The target was a YlxP-like protein from Chloroflexota.

Target sequence: MFVATCVITLELEGVRSLKEKRSIVKSVITRLQREFNLSVAEVDRQDAWGTAVIGLAAVGNDKAHLHRLLEKSVAWVESQRPDAPIADYSIEFL

Starting nanobody, numbered sequentially along the chain: EVQLVESGGGLVQAGGSLRLSCAASGFTSSTNLMYWYRQAPGKEREWVAAITYGGAANYADSVKGRFTISRDNSKNTVYLQMNSLKPEDTAVYYCNVLILVGSTDFDDYWGQGTQVTVSS

Modelled complex:
């Protein structure tokens, strides 16, 4: 059994309120959960509106498959939210 | 039609450096993650590095601190700067791109590979 995690840091330049940030973050989380069947949450920097830190997790029996699934999730976020550029991401196995 | 052409491989002494290039063409999509993979003799293909369109990079633990991925979006070219090379880095290095073609479907394209050989 493998468990893989991914942390994505988004830059939210141009965001003018915490309400606006929460709307963007909730949309990203909900779509990742639905489209990729991942466990997803905002995991840090909840009080900063210029940055969002999103955590993803998946379980499976094939390490290469899990890694590729998370890379596809990152690619999907970049293509769907050009208004929230990815500043950094990392993928780790537990 | 998507084409990926790798170059820059060769023979180098341990501790040396090489710079790989991958020229990409035929994209109709605006943004793409680009990747380097490698396959050593008798081993399965393994991921080495990834870079987003915006320049955020991620690395396999085995190469972190020694390899640097970068890209020039004006040339649709991705690079892999490989420093402090070890015999264990000997492999065919492949360029790879994922292109989103549906809501969550990706087309997966690979280059032909370039050989890197690190001698002691």
């Amino acid at each position: 059994m493998f468990v893989a995690t991914c942390v994505i840091t988004l830059e939210l330049e141009g965001v003018r309120s915490l309400k606006e940030k929460r709307s963007i973050v909730k949309s990203v989380i909900t779509r990742l959960q639905r489209e990729f069947n991942l466990s997803v949450a905002e995991v840090d920097r909840q009080d900063a509106w210029g940055t969002a830190v999103i955590g993803l997790a998946a379980v499976g029996n094939d390490k290469a498959h899990l890694h590729r699934l998370l890379e596809k999730s990152v690619a999907w976020v970049e293509s769907q939210r050009p208004d929230a550029p990815i500043a950094d991401y990392s993928i780790e196995f537990l | 039609e998507v084409q990926l052409v790798e170059s820059g491989g060769g023979l180098v002494q341990a501790g040396g450096s090489l710079r790989l290039s991958c020229a990409a063409s035929g994209f109709t999509s605006s943004t793409n993650l680009m990747y380097w993979y490698r396959q050593a003799p008798g081993k399965e293909r393994e991921w080495v590095a990834a870079i987003t369109y915006g320049g955020a990079a991620n690395y396999a633990d085995s190469v972190k601190g020694r390899f640097t991925i970068s890209r020039d979006n004006s040339k649709n070219t991705v690079y892999l700067q490989m420093n402090s090379l070890k015999p264990e880095d000997t492999a065919v290095y492949y360029c790879n791109v994922l292109i989103l073609v549906g809501s969550t479907d990706f087309d997966d394209y690979w280059g032909q590979g370039t050989q890197v050989t690190v001698s002691s």

All structures and binding effects described here were computed, and none was measured.

## Round 1

Asn32Gln and Leu98Asp together were predicted to stabilize the complex. In the binder's CDR3, Leu98 had rested against target Arg68 and Lys72. Aspartate stayed against the lysine and formed a salt bridge with the arginine, which also gained a hydrogen bond from binder Tyr35. In CDR1, Gln32 lost the asparagine's faint contact with target Glu78. A carboxylate beside two basic side chains was the likelier source of the gain, although neither change was tested alone. Both entered the parent sequence.

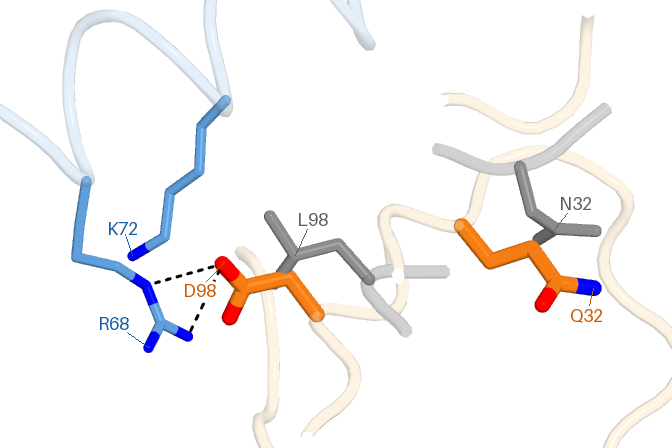
Leu98Asp and Asn32Gln, with old side chains in gray, new ones in orange, and target Arg68 and Lys72 in blue. Each close-up shows one of several predicted models, with close polar atoms joined by dashes; the description keeps to bonds found in a majority of the models.

## Round 2

With Thr31Asn, Tyr35Met and Ala57Pro, the nanobody was expected to be a far weaker binder. Its CDR1 Tyr35 had lain against target Arg68 and Glu71 and hydrogen-bonded to the arginine. Methionine, lacking both ring and hydroxyl, only grazed Arg68. Binder positions 31 and 57 kept their contacts, which pointed to the tyrosine as the probable loss, though proline may also have strained CDR2. The parent sequence was kept.

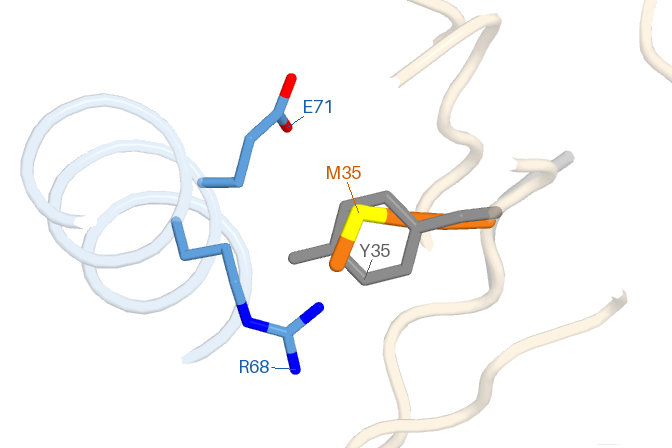
Tyr35Met beside target Arg68 and Glu71.

## Round 3

Thr31Ile and the reversion Gln32Asn made the nanobody more likely to bind, by the model. In CDR1, Ile31 gave up the threonine's contact with target Ser79, while Asn32 lightly brushed target Ala75, Glu78 and Ser79. Binder Leu33 gained contact with target Lys72, but CDR2 lost packing against target Ala75 and Ile86. These exchanges did not clearly explain the gain. Both changes were carried forward.

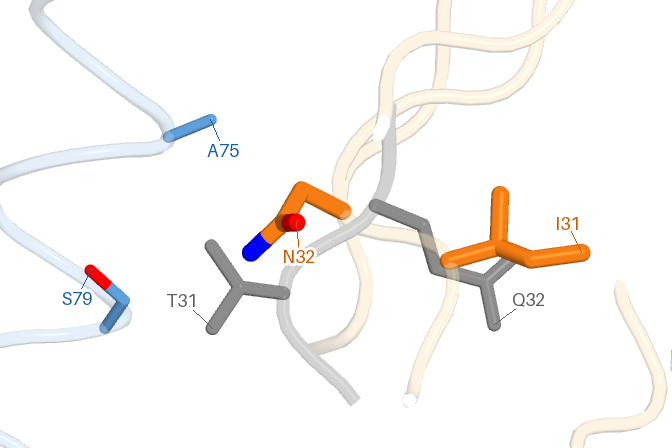
Thr31Ile and Gln32Asn near target Ala75 and Ser79, with the old binder laid onto the new pose.

## Round 4

The pair Leu33Met and Asp98Asn was predicted to destabilize the complex. Binder Leu33 had spanned Glu71, Lys72 and Ala75 on a target helix, whereas methionine retained only Ala75. The neutral Asn98 could not keep the salt bridge to target Arg68, and binder Tyr35, Thr52 and Asn58 lost hydrogen bonds. Either change could have been responsible, and neither was retained.

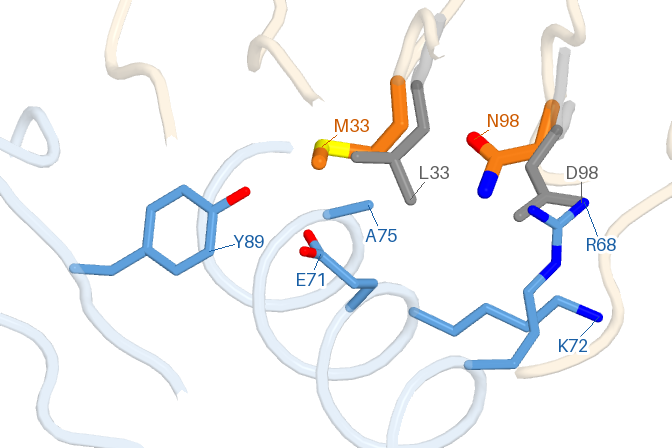
Leu33Met and Asp98Asn with target Arg68, Glu71, Lys72, Ala75 and Tyr89.

## Round 5

A variant carrying Gly55Arg, Leu100Glu and Phe106Val was much less likely to bind, by the model. In CDR3, Leu100 had leaned on target Trp76 and Phe106 on target Lys72. The pose now shifted, with Glu100 making a backbone hydrogen bond to Lys72 and Val106 meeting target Arg68. Binder residues 103 and 104 lost contacts with target Trp76, Glu35 and Phe36, while Arg55 in CDR2 stayed marginal. Reduced hydrophobic bulk had plausibly unseated CDR3, and the variant was dropped.

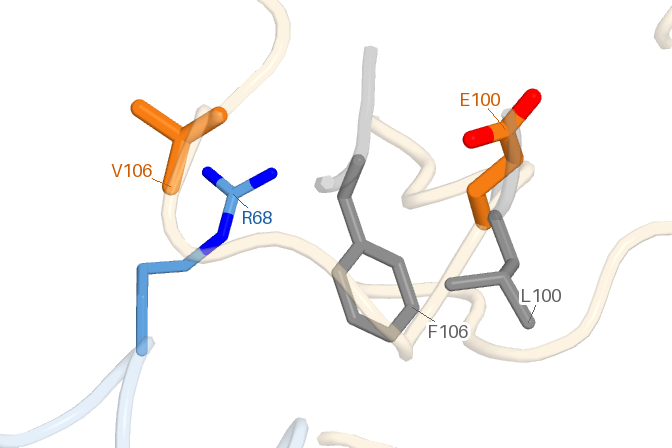
Phe106Val and Leu100Glu with target Arg68, the old binder superimposed on the new pose.

## Round 6

Asp98Ala with Thr104Val left the predicted stability of the complex about the same. Valine, similar in shape to threonine, kept the CDR3 contacts with target Glu35, Phe36 and Trp76. Target Arg68 lost its bonds to binder residues 98 and 35, but binder Asp108 formed salt bridges with it and with target Lys72, perhaps compensating. The parent sequence stayed as it was.

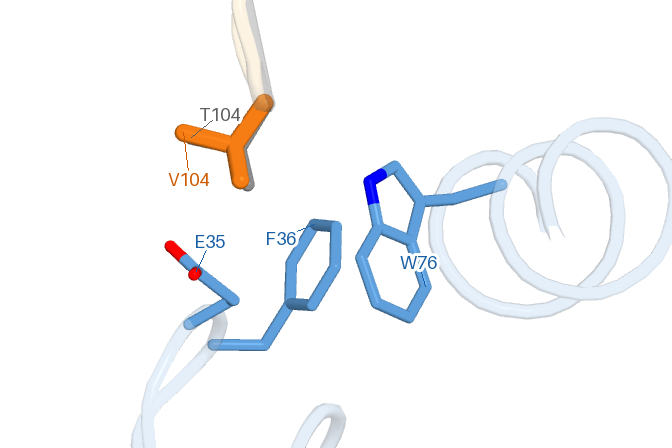
Thr104Val against target Glu35, Phe36 and Trp76.

## Round 7

Combining Tyr35Phe, Gly54Tyr and Leu100Ile was expected to give a weaker binder. The nanobody's Phe35 still lay against target Arg68 and Glu71 but had no hydroxyl to bond with the arginine. Its Tyr54 kept the backbone hydrogen bond to target Glu78 and added side-chain contact, and Ile100 remained on target Trp76. The missing hydroxyl was a plausible cause, though it was not isolated. None of the changes was kept.

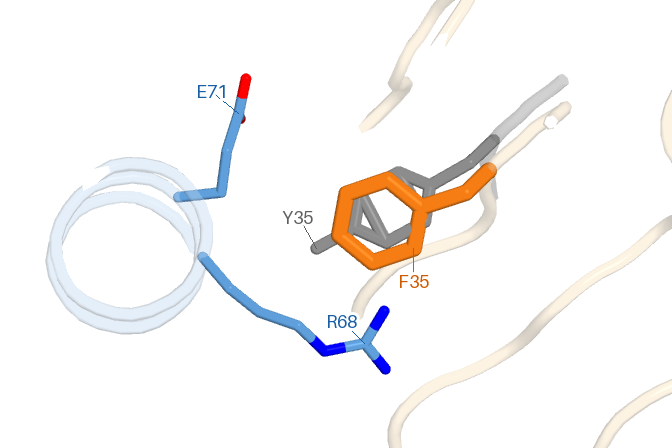
Tyr35Phe next to target Arg68 and Glu71.

## Round 8

Leu33Tyr and Gly54Gln made binding far less likely, by the model. The variant could not be placed reliably on the target, so its contacts were unknown. In the parent sequence, which was retained, Leu33 fitted against target Glu71, Lys72 and Ala75, and the Gly54 backbone bonded to target Glu78. A tyrosine at position 33 may have been too large to sit against that helix.

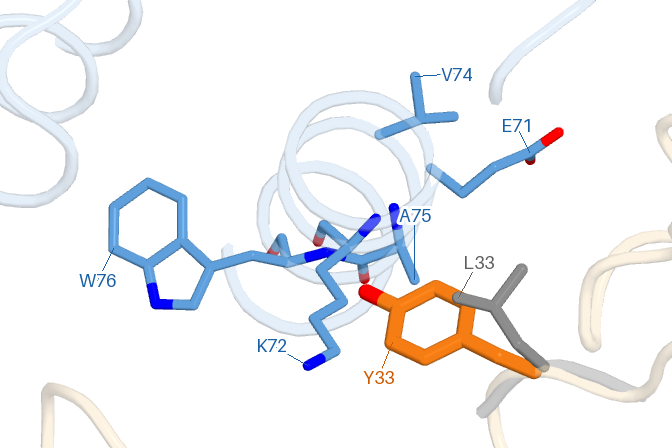
Leu33Tyr laid onto the earlier design's pose, with target Glu71, Lys72, Val74, Ala75 and Trp76.

## Round 9

After Ala57Thr and Phe106Trp, the nanobody was about as likely to bind as before, by the model. Thr57 in CDR2 only skimmed target Tyr89, as alanine had, and Trp106 in CDR3 kept the contact with target Lys72. Binder Ala56 gained target Ile86, while binder Thr104 lost target Phe36 and Trp76. The larger ring brought no evident benefit, and the pair was not adopted.

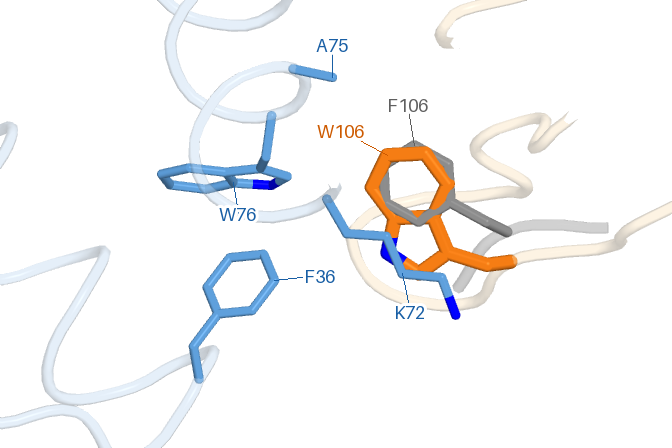
Phe106Trp among target Phe36, Lys72, Ala75 and Trp76.

## Round 10

Gly55Leu and Phe106Ile were predicted to destabilize the complex. Binder Leu55, like the glycine, hardly reached target Glu78. Ile106 lost the phenylalanine's contact with target Lys72, and although other CDR3 residues engaged that lysine, binder Ser103 and Thr104 lost interactions with target Trp76, Glu35 and Phe36. The resemblance to round 5 suggested that an aromatic ring at position 106 helped hold the loop in place. Both changes were discarded.

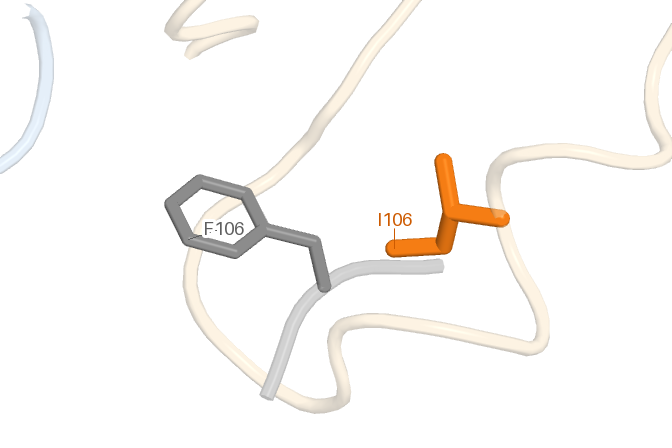
Phe106Ile with the old binder laid onto the new pose and no target residue close enough to draw.

## Round 11

Ser30Arg, Ala57Thr and Thr104Ser were expected to yield a stronger binder. In CDR3, Ser104 gave up the threonine's contact with target Trp76, stayed against target Glu35 and Phe36, and added a hydrogen bond to the glutamate. Binder Phe106 now reached Trp76, and binder Ala56 met target Ile86. Position 30 in CDR1 still made no lasting contact, and position 57 remained peripheral. The smaller serine may have oriented its hydroxyl more freely, but its contribution was not isolated. All three changes joined the parent sequence.

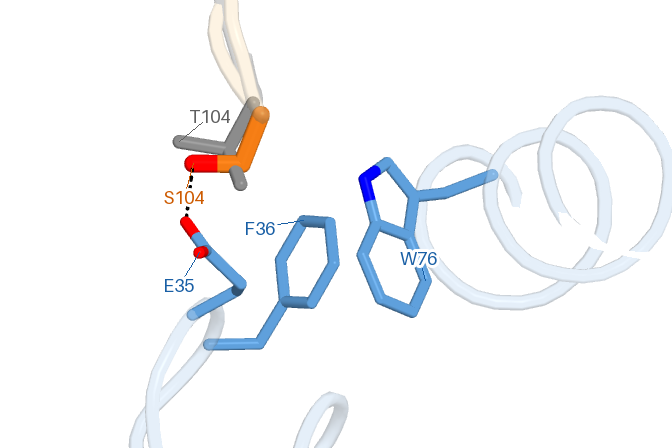
Thr104Ser with target Glu35, Phe36 and Trp76.

## Round 12

Together, Thr52Asn, Ser104Pro and Asp108Arg were predicted to destabilize the complex severely. Binder Asp108 had been at the fringe of target Arg68. Its replacement brought a like charge against that residue, which lost its hydrogen bonds to binder Tyr35 and Tyr37. Asn52 and Pro104 still touched target Glu78 and Glu35, respectively, but no longer hydrogen-bonded to them. Repulsion probably compounded these losses, and the parent sequence was unchanged.

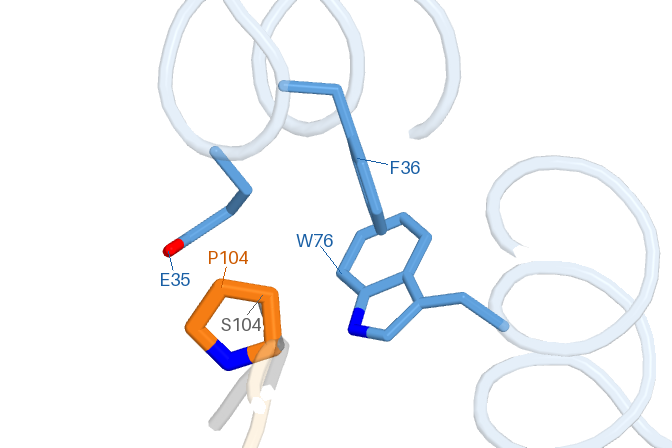
Ser104Pro beside target Glu35, Phe36 and Trp76.

## Round 13

By the model, Tyr53Glu, Gly54Asn and Leu100Ile left the nanobody much less likely to bind. It adopted a different pose. Binder residues 53 and 54 exchanged their backbone bonds to target Glu78 for a glancing contact with target Lys19 and packing against Glu20, while residue 100 moved from target Trp76 to Ser23 and Lys26. An acidic side chain near Glu78 may have disfavored the original site. The changes were set aside.

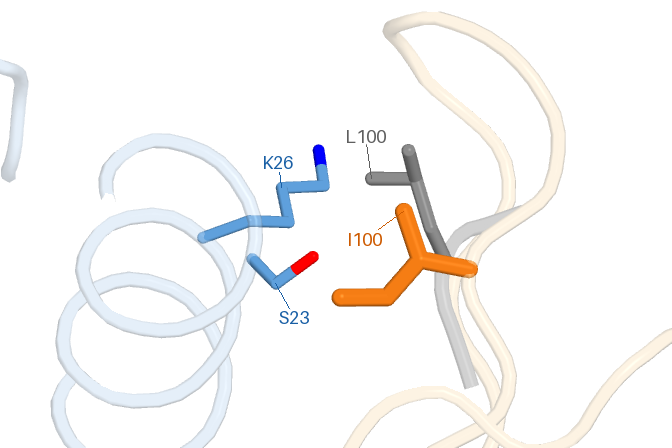
Leu100Ile near target Ser23 and Lys26, with the old binder overlaid on the new pose.

## Round 14

The variant with Asp98Leu, Ser103Asp and Ser104Pro was expected to be a much weaker binder. Its Leu98 touched target Arg68 and Lys72 without the salt bridge, and its Tyr35 lost the hydrogen bond to Arg68, although its Asp108 paired with that arginine. Binder Asp103 still bonded to target Trp76 and gained a salt bridge with target Arg31, but sat near the like charge of target Glu35, to which Pro104 could not donate a hydrogen bond. The costs apparently outweighed the new charge pairs, and nothing was carried forward.

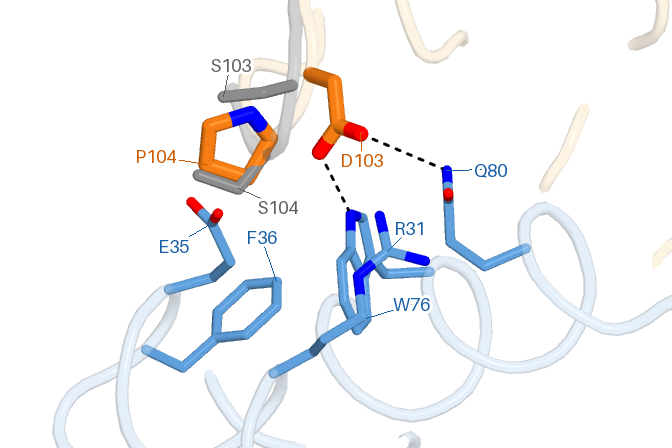
Ser104Pro and Ser103Asp with target Arg31, Glu35, Phe36, Trp76 and Gln80.

## Round 15

Gly54Gln and Leu100Phe lowered the modelled likelihood of binding. Binder Gln54 preserved the backbone bond to target Glu78 and added packing there. Phe100 took the leucine's place on target Trp76, while binder Phe106 lost contact with that ring. These modest differences did not clearly account for the result. The parent sequence was retained.

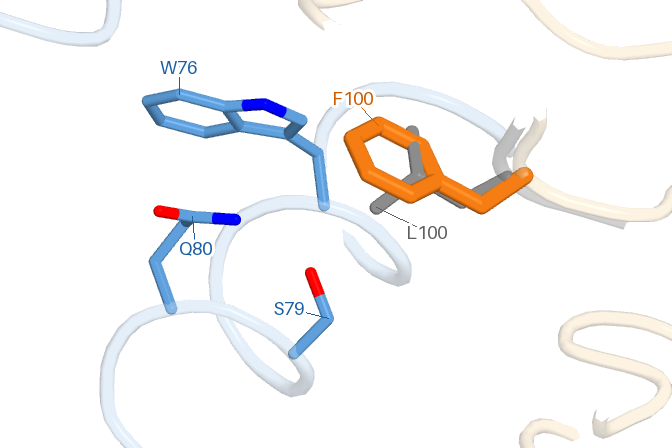
Leu100Phe alongside target Trp76, Ser79 and Gln80.

## Round 16

Introducing Tyr53Arg, Asn58Thr and Ser103Pro was predicted to destabilize the complex. Binder Arg53 and Pro103 kept the backbone hydrogen bonds to target Glu78 and Trp76, and Thr58 still bonded to target Glu71 while resting on Tyr89. Only some packing elsewhere changed, including the loss of binder Ala56's contact with target Ile86, so the cause remained unclear. The changes were not kept.

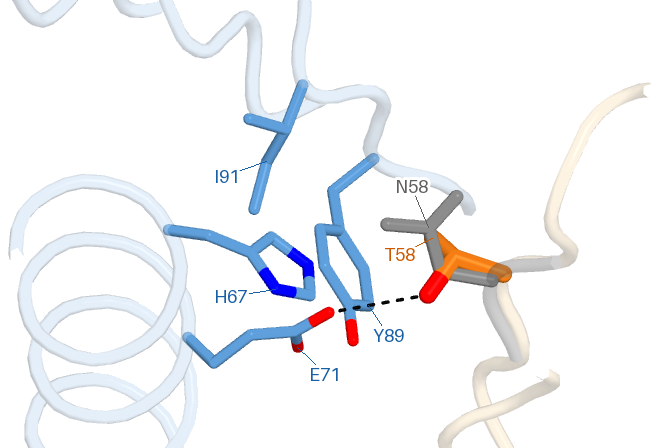
Asn58Thr with target His67, Glu71, Tyr89 and Ile91.

## Round 17

From Ala56Thr, Asn96Tyr and Ser104Thr, a far weaker binder was expected. Asn96 in CDR3 had hydrogen-bonded to target Arg68, but tyrosine scarcely touched it, and binder Tyr35 and Asp98 lost their bonds to it too. The bulky ring had probably disrupted this polar cluster. Binder Thr56 gained a hydrogen bond to the backbone of target Ile86, while Thr104 traded the bond to target Glu35 for contact with Trp76. The variant was dropped.

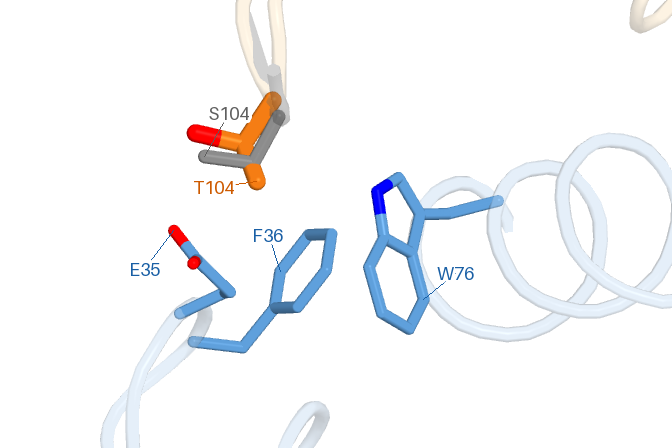
Ser104Thr against target Glu35, Phe36 and Trp76.

## Round 18

Tyr35Glu and Gly54Ser were predicted to destabilize the complex greatly. The binder's new glutamate formed a salt bridge with target Arg68, and Ser54 added a hydrogen bond to target Glu78. However, the tyrosine's packing against target Arg68 and Glu71 disappeared, and binder Leu33 and Asp98 lost packing along the same helix. The added polar bonds seemed unable to replace the fit of the ring. Neither change was adopted.

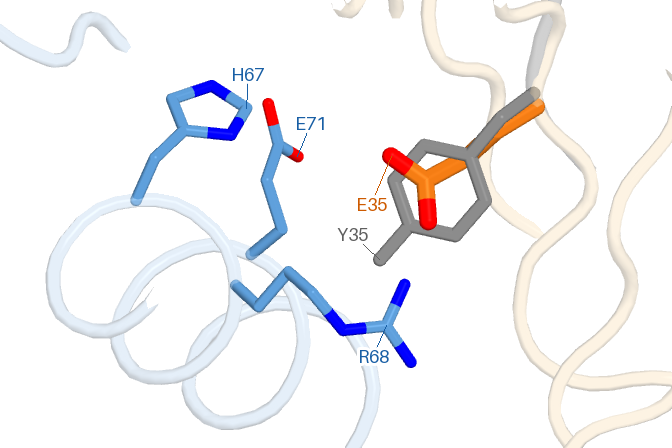
Tyr35Glu near target His67, Arg68 and Glu71.

## Round 19

With Asp98Leu and Ser103Gly, binding was much less likely, by the model. Binder Gly103 kept the backbone bond to target Trp76. Leu98 again replaced the salt bridge to target Arg68 with simple packing, and binder Tyr35 disengaged from the arginine even as binder Asp108 paired with it. Together with rounds 1 and 14, this suggested that aspartate suited position 98 better than leucine, although glycine may also have loosened the loop. The parent sequence was kept.

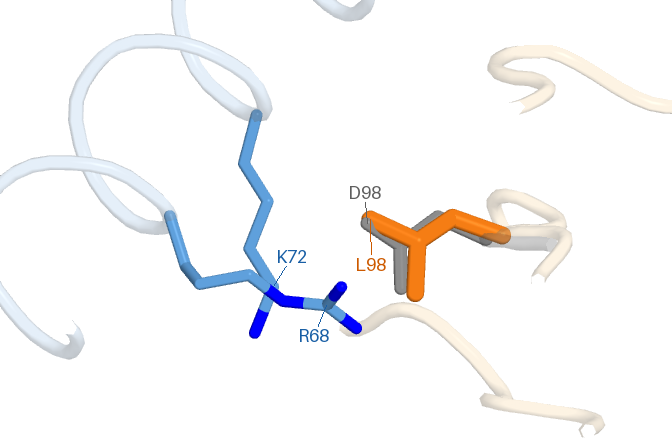
Asp98Leu beside target Arg68 and Lys72.

## Final design and target preferences

The best design came from round 11 and differed from the start by Ser30Arg, Thr31Ile, Ala57Thr, Leu98Asp and Thr104Ser. It was expected to be a far stronger binder than the starting nanobody, and its interface was predicted with confidence.

Final sequence: EVQLVESGGGLVQAGGSLRLSCAASGFTSRINLMYWYRQAPGKEREWVAAITYGGATNYADSVKGRFTISRDNSKNTVYLQMNSLKPEDTAVYYCNVDILVGSSDFDDYWGQGTQVTVSS

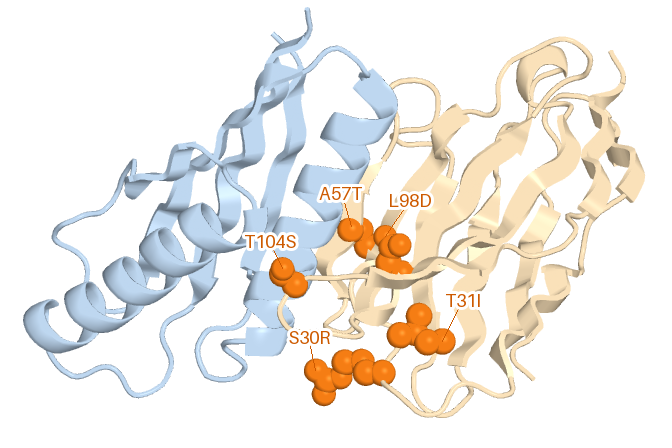
The final complex, with the target in pale blue, the binder in pale orange and the side chains that differ from the start as orange spheres.

Because changes always came in groups, preferences at single positions were inferred. Most consistently, the predictions favored surrounding target Arg68 with hydrogen bonds from binder Tyr35, Tyr37 and Asn96 and a salt bridge from Asp98. Alanine at 98 was tolerated when binder Asp108 paired with both Arg68 and Lys72. Nearby, binder Leu33 and Trp47 supplied nonpolar packing along the target helix.

In CDR2, the predictions favored Thr52 and the backbone of Tyr53 and Gly54 bonding to target Glu78, with Ala56 against target Ile86 and Tyr89 and Asn58 bonding to target Glu71. In CDR3, they favored leucine at 100 and a backbone bond from 103 on target Trp76, a small hydroxyl side chain at 104 beside target Glu35, and an aromatic ring at 106 against target Lys72.

The binder changes to avoid, by the same predictions, were replacing Tyr35 or Gly54, placing methionine or tyrosine at 33, adding bulk at 96, returning leucine to 98, putting proline at 104 and removing the ring at 106. Variants that brought a like charge near target Arg68 or Glu35 were also expected to be much weaker binders.